The target was the AMP-binding protein from Mangrovibacter phragmitis.

Target sequence: MRIIDSQEHDELTQIALFWTASWKYPQWIAVKDSNHEISYGEQRDWMLRIVQFLKDEGVHAGDRFAIEPPPGFGLIASILAVQFIDAAYVPLNRNAPVARNSLILNDSQPRMIINESGHSNFAGFQAKSLYQMLWYLLLRIHY

Starting nanobody, numbered sequentially along the chain: QVQLQESGGGLVQPGGSLRLSCAASGTNFSRMVGGWYRQAPGKERELVASIFSRGFEFYAESVEGRFTISRDNVKNTLYLQMNSLKPEDTAMYYCRDFRSGSWGQGTQVTVSS

A model of the two together, with the target as the first chain:
């Protein structure tokens, strides 16, 4: 599902509502796919792990992040984490032509690309692997 | 670096009230997502209340209706108003800035007759 511009104005409200729900109803299922059921509490915990990673990278409020999704709980956690630190995400479409995504990146100048592989096809932009970011906290910091 | 300093703890009788304060520095306080945790001896630290930068309060079920979290952006201070205190509220209370992950040193609250 694509995020439309009118819904982007509600992003602060969305993260605040998620935060509240994640503490009030931590055992309710927030994300479900064919292989995983992730509760609100678990989704919050993954979001906070990404927040800690971004803090350790020296990220500031107002920074931009390009997100190249696969579907699932990791994409949602990354979007929530970016919103939680008062940053902005710029969605890339993995099915769009490279030229279109290059225009988006050059216009937005994101701090990094978050994707599954950790590899960037776009000169001048660093990518970070979604799964390496999640593993970072498992190996170094309890949450 | 973010620094958080709690104060306002003490000894109080059951049914009494206390107000905890958490003075914050080294962070953009107006954008802080703050919370109060507590830890009783031999127990895990638990979230008591949180407040998002523009409101949206959460309270643990055990304190809802009795505790109120608030913030003063002029004084850069997070508060926890604790009313109708019970012996089971006895704990070390910690302030947390969720964006930085920083903790305060804690302030002891003891509810005892």
């Amino acid at each position: 599902m694509r995020i439309i511009d009118s819904q982007e104005h509600d992003e602060l409200t969305q993260i605040a509502l998620f935060w509240t729900a994640s503490w009030k109803y931590p055992q309710w299922i927030a994300v479900k796919d064919s292989n995983h059921e992730i509760s609100y509490g678990e989704q919050r915990d993954w979001m906070l792990r990404i927040v800690q990673f971004l803090k350790d990278e020296g990220v500031h409020a107002g920074d931009r992040f390009a997100i190249e999704p696969p579907p699932g709980f990791g994409l949602i956690a990354s979007i929530l984490a970016v919103q939680f630190i008062d940053a902005a995400y710029v969605p890339l479409n993995r099915n769009a032509p490279v030229a279109r995504n290059s225009l988006i990146l050059n216009d937005s100048q994101p701090r990094m690309i978050i994707n599954e592989s950790g590899h960037s096809n776009f000169a001048g932009f660093q990518a970070k692997s979604l799964y390496q970011m999640l593993w970072y906290l498992l190996l170094r910091i309890h949450y | 670096q973010v620094q958080l300093q709690e104060s306002g703890g003490g000894l109080v009788q059951p049914g009494g009230s206390l107000r905890l304060s958490c003075a914050a520095s080294g962070t953009n306080f107006s954008r802080m997502v703050g919370g109060w945790y507590r830890q009783a001896p031999g127990k895990e630290r638990e979230l008591v209340a949180s407040i998002f930068s523009r409101g949206f309060e959460f309270y643990a079920e055990s304190v809802e209706g009795r505790f109120t979290i608030s913030r003063d952006n002029v004084k850069n201070t997070l508060y926890l108003q604790m009313n109708s205190l019970k012996p089971e509220d006895t704990a070390m209370y910690y302030c947390r800035d969720f964006r930085s992950g920083s903790w305060g040193q804690g302030t002891q609250v003891t509810v005892s007759s």

All structures and binding outcomes here were computed, and none was checked by experiment.

Incorporating F98->E in the nanobody's CDR3 was predicted to leave affinity about the same. Glutamate lay against target W19 and F84 just as phenylalanine had, perhaps using its methylene groups in place of the ring. The starting sequence remained the template.

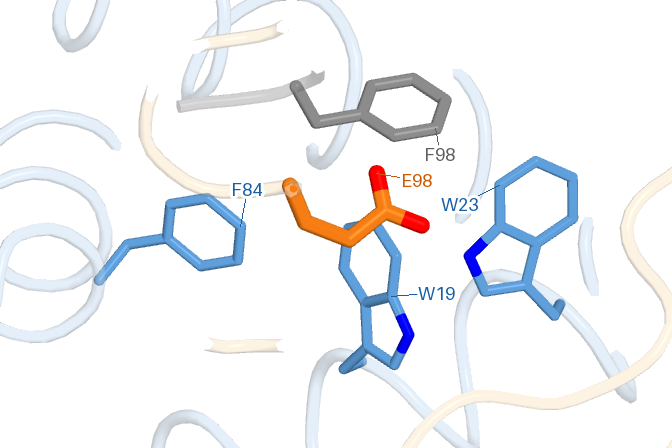
F98->E beside target W19, W23 and F84, with the old side chain gray, the new one orange and target residues blue. Here and below, any dashes link polar atoms that lie close in one sampled model; the text follows the consensus of the predictions, so the two can differ.

The S100->A design, scored against the target, showed no real change in predicted affinity. Both side chains only grazed target Q52 and K55, so the hydroxyl at this CDR3 position seemed to contribute little. The template kept serine.

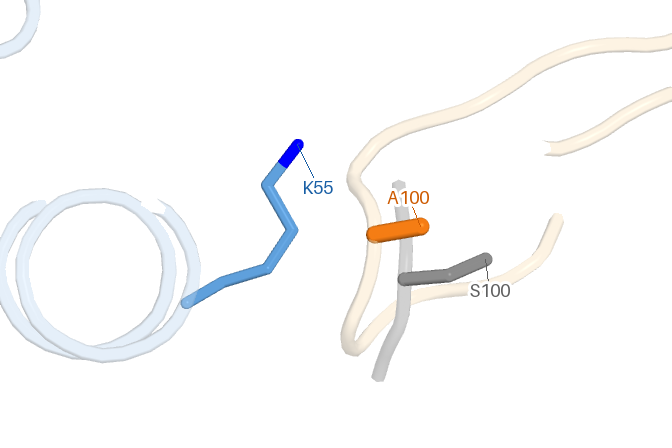
S100->A near target K55.

The binder with F58->Y in CDR2 was a stronger predicted hit than the template. Phenylalanine had rested on the target's helical W23 and K24, and tyrosine held both while also reaching T20. Keeping the ring and adding a polar tip probably suited this mixed aromatic and polar surface. This became the template.

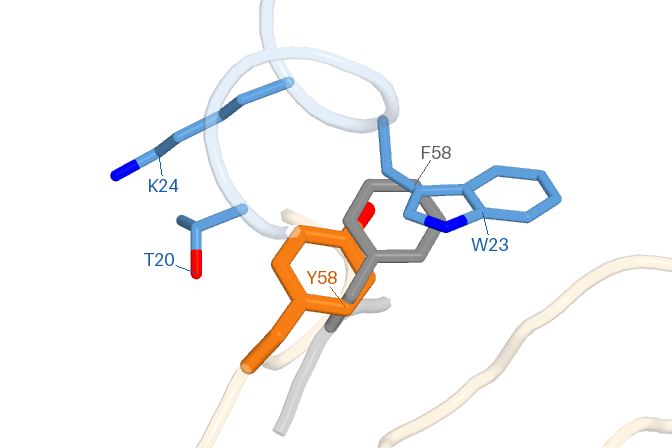
F58->Y with target T20, W23 and K24.

Binding was modelled for F56->D in CDR2, which neither helped nor hurt. The ring had covered target L12, T13 and A16, whereas the short aspartate only brushed A16. Binder F98 picked up target W23, which may have offset the loss. The replacement was not kept.

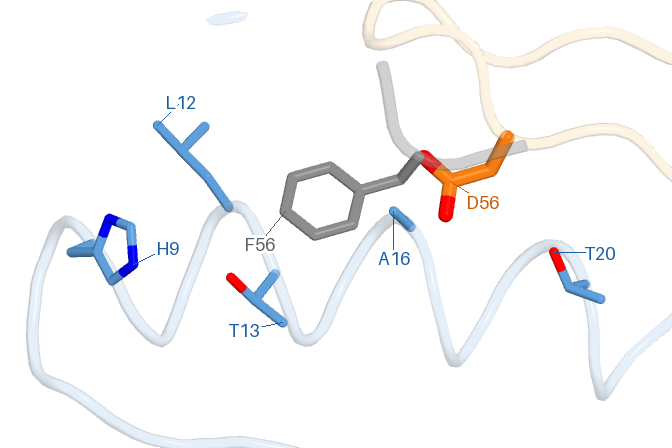
F56->D among target H9, L12, T13, A16 and T20.

Carrying S53->M in CDR2, the complex appeared far less stable than the template in the prediction. Serine had made only glancing contact with target L12, and with methionine the binder could not be placed reliably. The contacts did not explain so large a drop, and serine stayed.

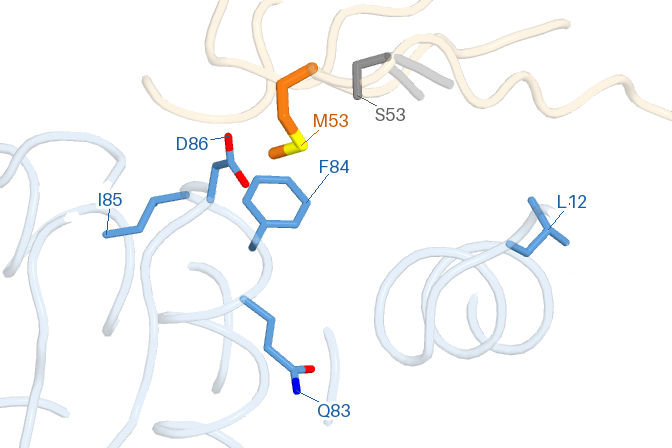
S53->M with target L12, Q83, F84, I85 and D86.

Y58->H behaved as a compromised binder in the model. Histidine still met target W23 but lost T20 and K24. Its smaller, more polar ring probably covered this helix less well than either tyrosine or phenylalanine, and Y58 was retained.

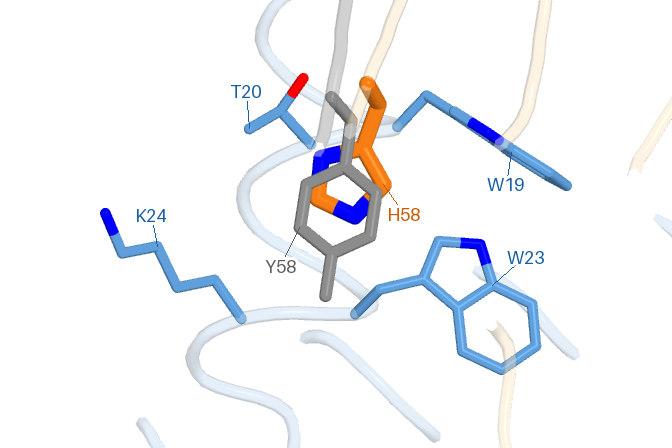
Y58->H beside target W19, T20, W23 and K24.

Incorporating F56->Q/R99->Y was predicted to boost affinity. In CDR2, glutamine kept target A16 but gave up L12 and T13. In CDR3, arginine had lain along target F84, I85 and D86, hydrogen bonding to the F84 backbone. Tyrosine instead sat against target K55 and I85 and hydrogen bonded to the V59 backbone. A ring plausibly suited the nonpolar parts of that lysine and isoleucine, but neither replacement could be credited alone. Both entered the template.

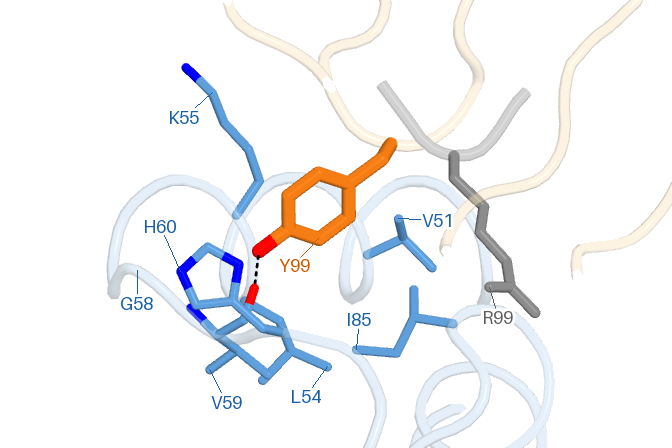
R99->Y among target V51, L54, K55, G58, V59, H60 and I85.

Scored against the target, F52->Y in CDR2 showed a loss in predicted affinity. Phenylalanine had occupied a hydrophobic patch formed by target I15, A16, W19 and F84. The binder now adopted a different pose, with tyrosine against target E116, S117 and Y131. The original patch may have had no room or partner for a hydroxyl, and the design was dropped.

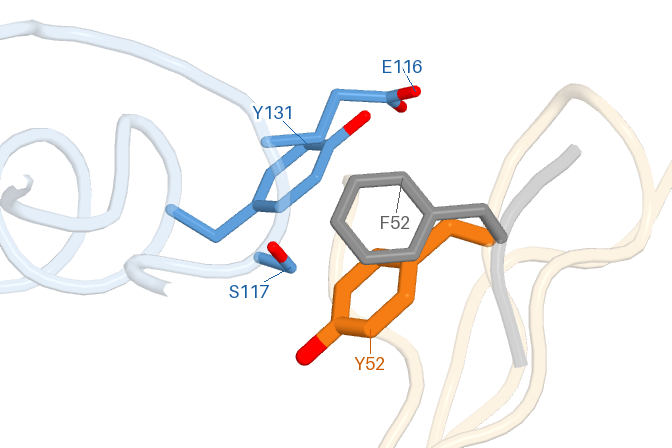
F52->Y with target E116, S117 and Y131, the old binder laid onto the new pose.

The binder with F98->P was a far weaker predicted hit than the template. Where phenylalanine had contacted target W19 and F84, proline left no dependable binding pose. Proline restricts the backbone and lacks an amide hydrogen, so it may have distorted CDR3 as well as removing reach. F98 stayed.

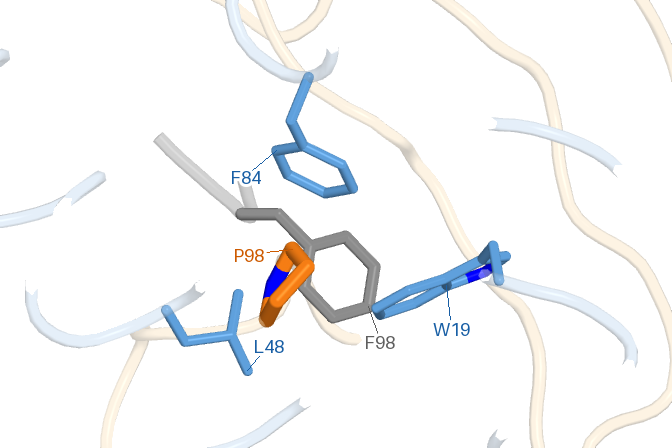
F98->P near target W19, L48 and F84.

Binding was modelled for F98->M/Y99->F, which hurt it. Methionine preserved the contacts with target W19 and F84. Phenylalanine at binder position 99 kept target K55 and I85 and added V51, but had no hydroxyl to bond to the V59 backbone. That lost bond or a looser methionine fit could have been responsible, and the pair was discarded.

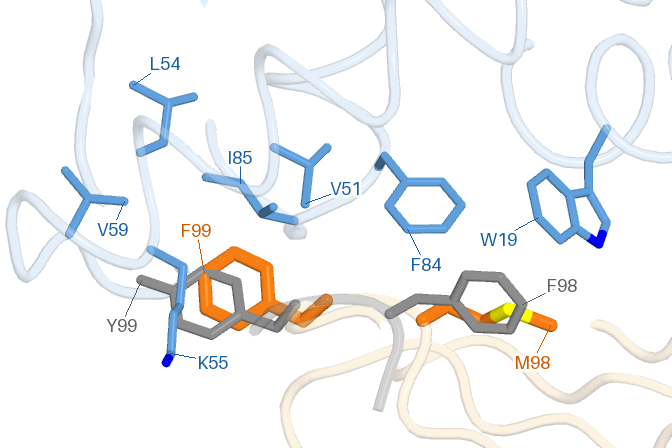
F98->M/Y99->F with target W19, V51, L54, K55, V59, F84 and I85.

Carrying S53->A/Y99->W, the modelled complex appeared about as stable as the template. Alanine, like serine, only skimmed target D86. Tryptophan lost the backbone hydrogen bond but spread over target V51, K55, V59 and I85, so broader packing may have compensated. The template was unchanged.

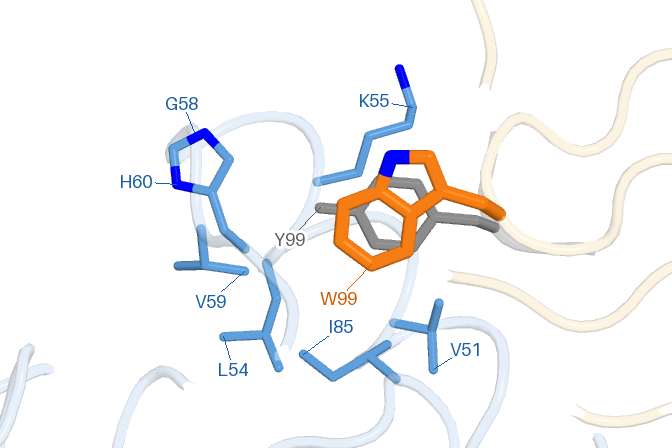
Y99->W among target V51, L54, K55, G58, V59, H60 and I85.

Q56->L behaved as a severely compromised binder in the prediction. Glutamine had rested against target A16, while the leucine design had no trustworthy placement. Hydrophobicity alone was an unlikely cause, since phenylalanine had been tolerated here earlier. The contacts offered no clear explanation, and Q56 stayed.

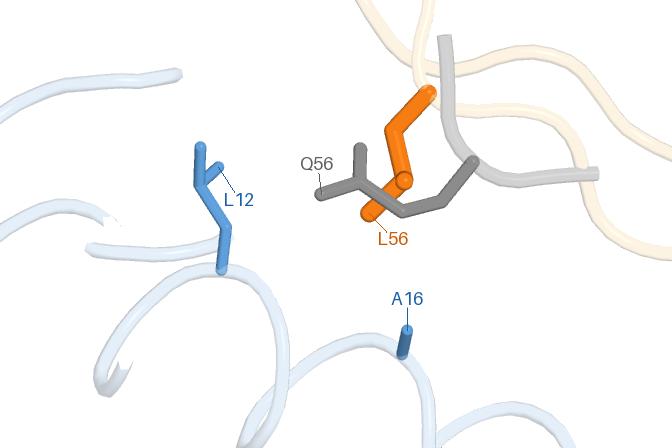
Q56->L near target L12 and A16.

Incorporating F52->L was predicted to boost affinity greatly. Leucine kept target A16, W19 and F84 but released I15, and the pose shifted. Binder S50 now packed against target W19, and binder Q56 reached target E11 and hydrogen bonded to T13. Meanwhile, binder R54 left target L12, and binder Y99 lost its bond to the target V59 backbone. A smaller side chain that was still nonpolar probably let CDR2 settle into a better fit. This became the template.

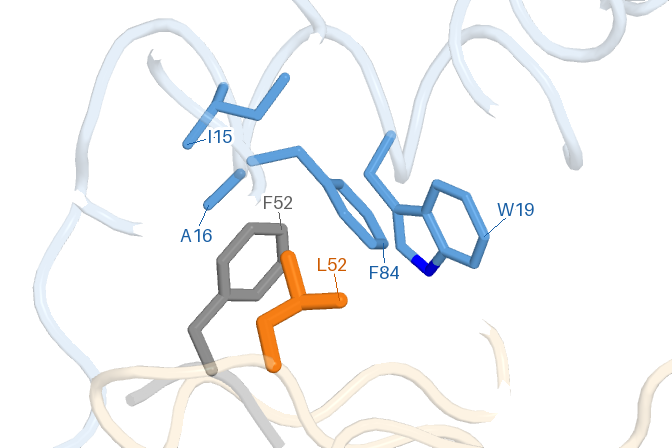
F52->L against target I15, A16, W19 and F84.

The S53->R design, scored against the target, gave essentially no change in predicted affinity. Serine had only just reached target F84 and D86, whereas arginine contacted target A61 and formed a salt bridge with D86. Binder R54 already paired with that aspartate in the template, so another positive charge may have added little. Serine was kept.

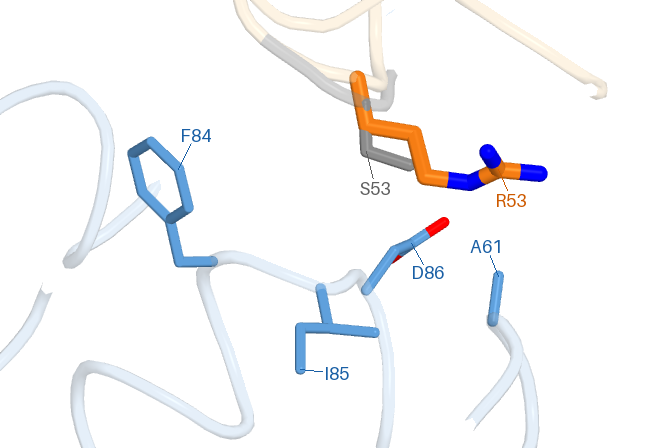
S53->R with target A61, F84, I85 and D86.

The binder with R54->Y/G101->K was a much weaker predicted hit than the template. Arginine in CDR2 had formed salt bridges with target loop residues E11 and D86, while glycine in CDR3 had lightly touched target Q52. No reliable pose remained. Removing the charge that matched those acids was a plausible cause, but so was putting lysine in place of a small, flexible glycine. Neither was carried forward.

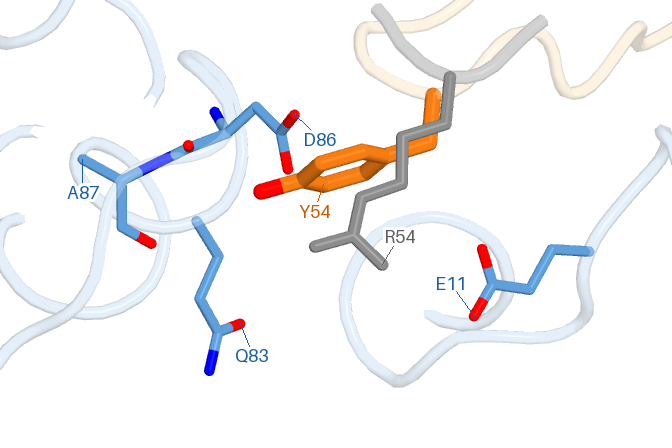
R54->Y with target E11, Q83, D86 and A87, the variant laid onto the earlier design's pose.

Binding was modelled for L52->N, which hurt it badly. Leucine had nestled against target A16, W19 and F84, and with asparagine no convincing complex emerged. The two are similar in size, so the likely problem was a polar amide in a hydrophobic patch, consistent with the tyrosine result. L52 stayed.

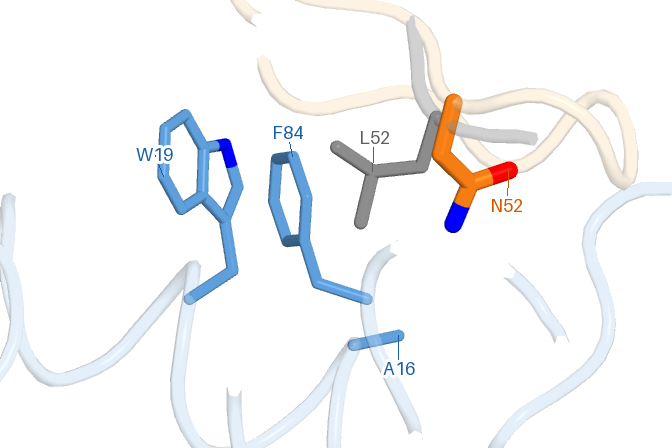
L52->N with target A16, W19 and F84, the variant laid onto the earlier design's pose.

Carrying F98->V, the predicted complex appeared far less stable than the template. Valine kept target F84 but lost W19, and the pose shifted. This short, branched side chain apparently could not span both aromatics as phenylalanine, glutamate and methionine had. The template kept F98.

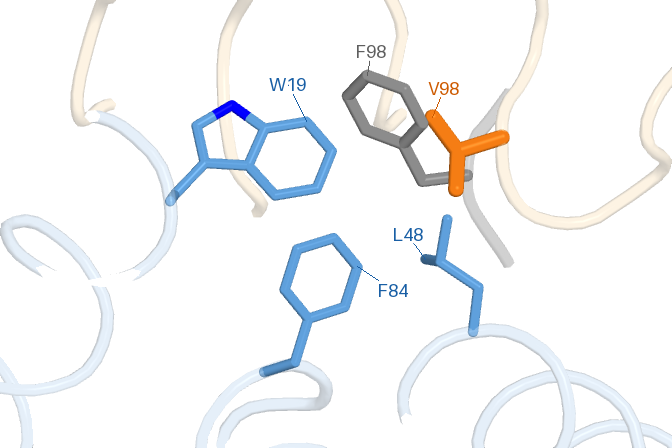
F98->V near target W19, L48 and F84.

The best design overall carried F52->L/F56->Q/F58->Y/R99->Y. It had a confidently modelled interface and was predicted to bind far better than the starting nanobody.

Final sequence: QVQLQESGGGLVQPGGSLRLSCAASGTNFSRMVGGWYRQAPGKERELVASILSRGQEYYAESVEGRFTISRDNVKNTLYLQMNSLKPEDTAMYYCRDFYSGSWGQGTQVTVSS

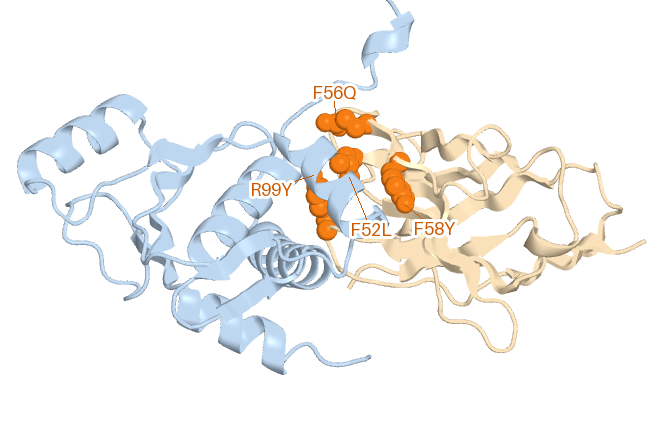
The final complex, with the target pale blue, the binder pale orange and side chains that differ from the start as orange spheres.

The predictions favored a binder that covered the target's hydrophobic A16, W19 and F84. Binder position 52 did best with a compact nonpolar leucine, and position 98 needed enough reach to meet both aromatics, as phenylalanine did. Binder V33 and S50 supported this core, with the serine hydrogen bonding to target W19. Nearby, tyrosine was favored at binder position 58 for covering target T20 and W23, while framework Y37 and L47 also lay against W23.

Around that core, the favored design paired binder R54 with acidic target E11 and D86, and polar Q56 with target T13. At binder position 99, a large aromatic suited target V51, K55 and I85, and the final tyrosine also hydrogen bonded to the target F84 backbone. Binder S100 bonded to target R140 through its backbone, and little was gained by changing side chains at 53 or 100.

On the binder, the predictions argued against polar groups at 52, methionine at 53, leucine at 56, histidine at 58, and proline or valine at 98. F98->M/Y99->F and R54->Y/G101->K were also disfavored, though only as pairs.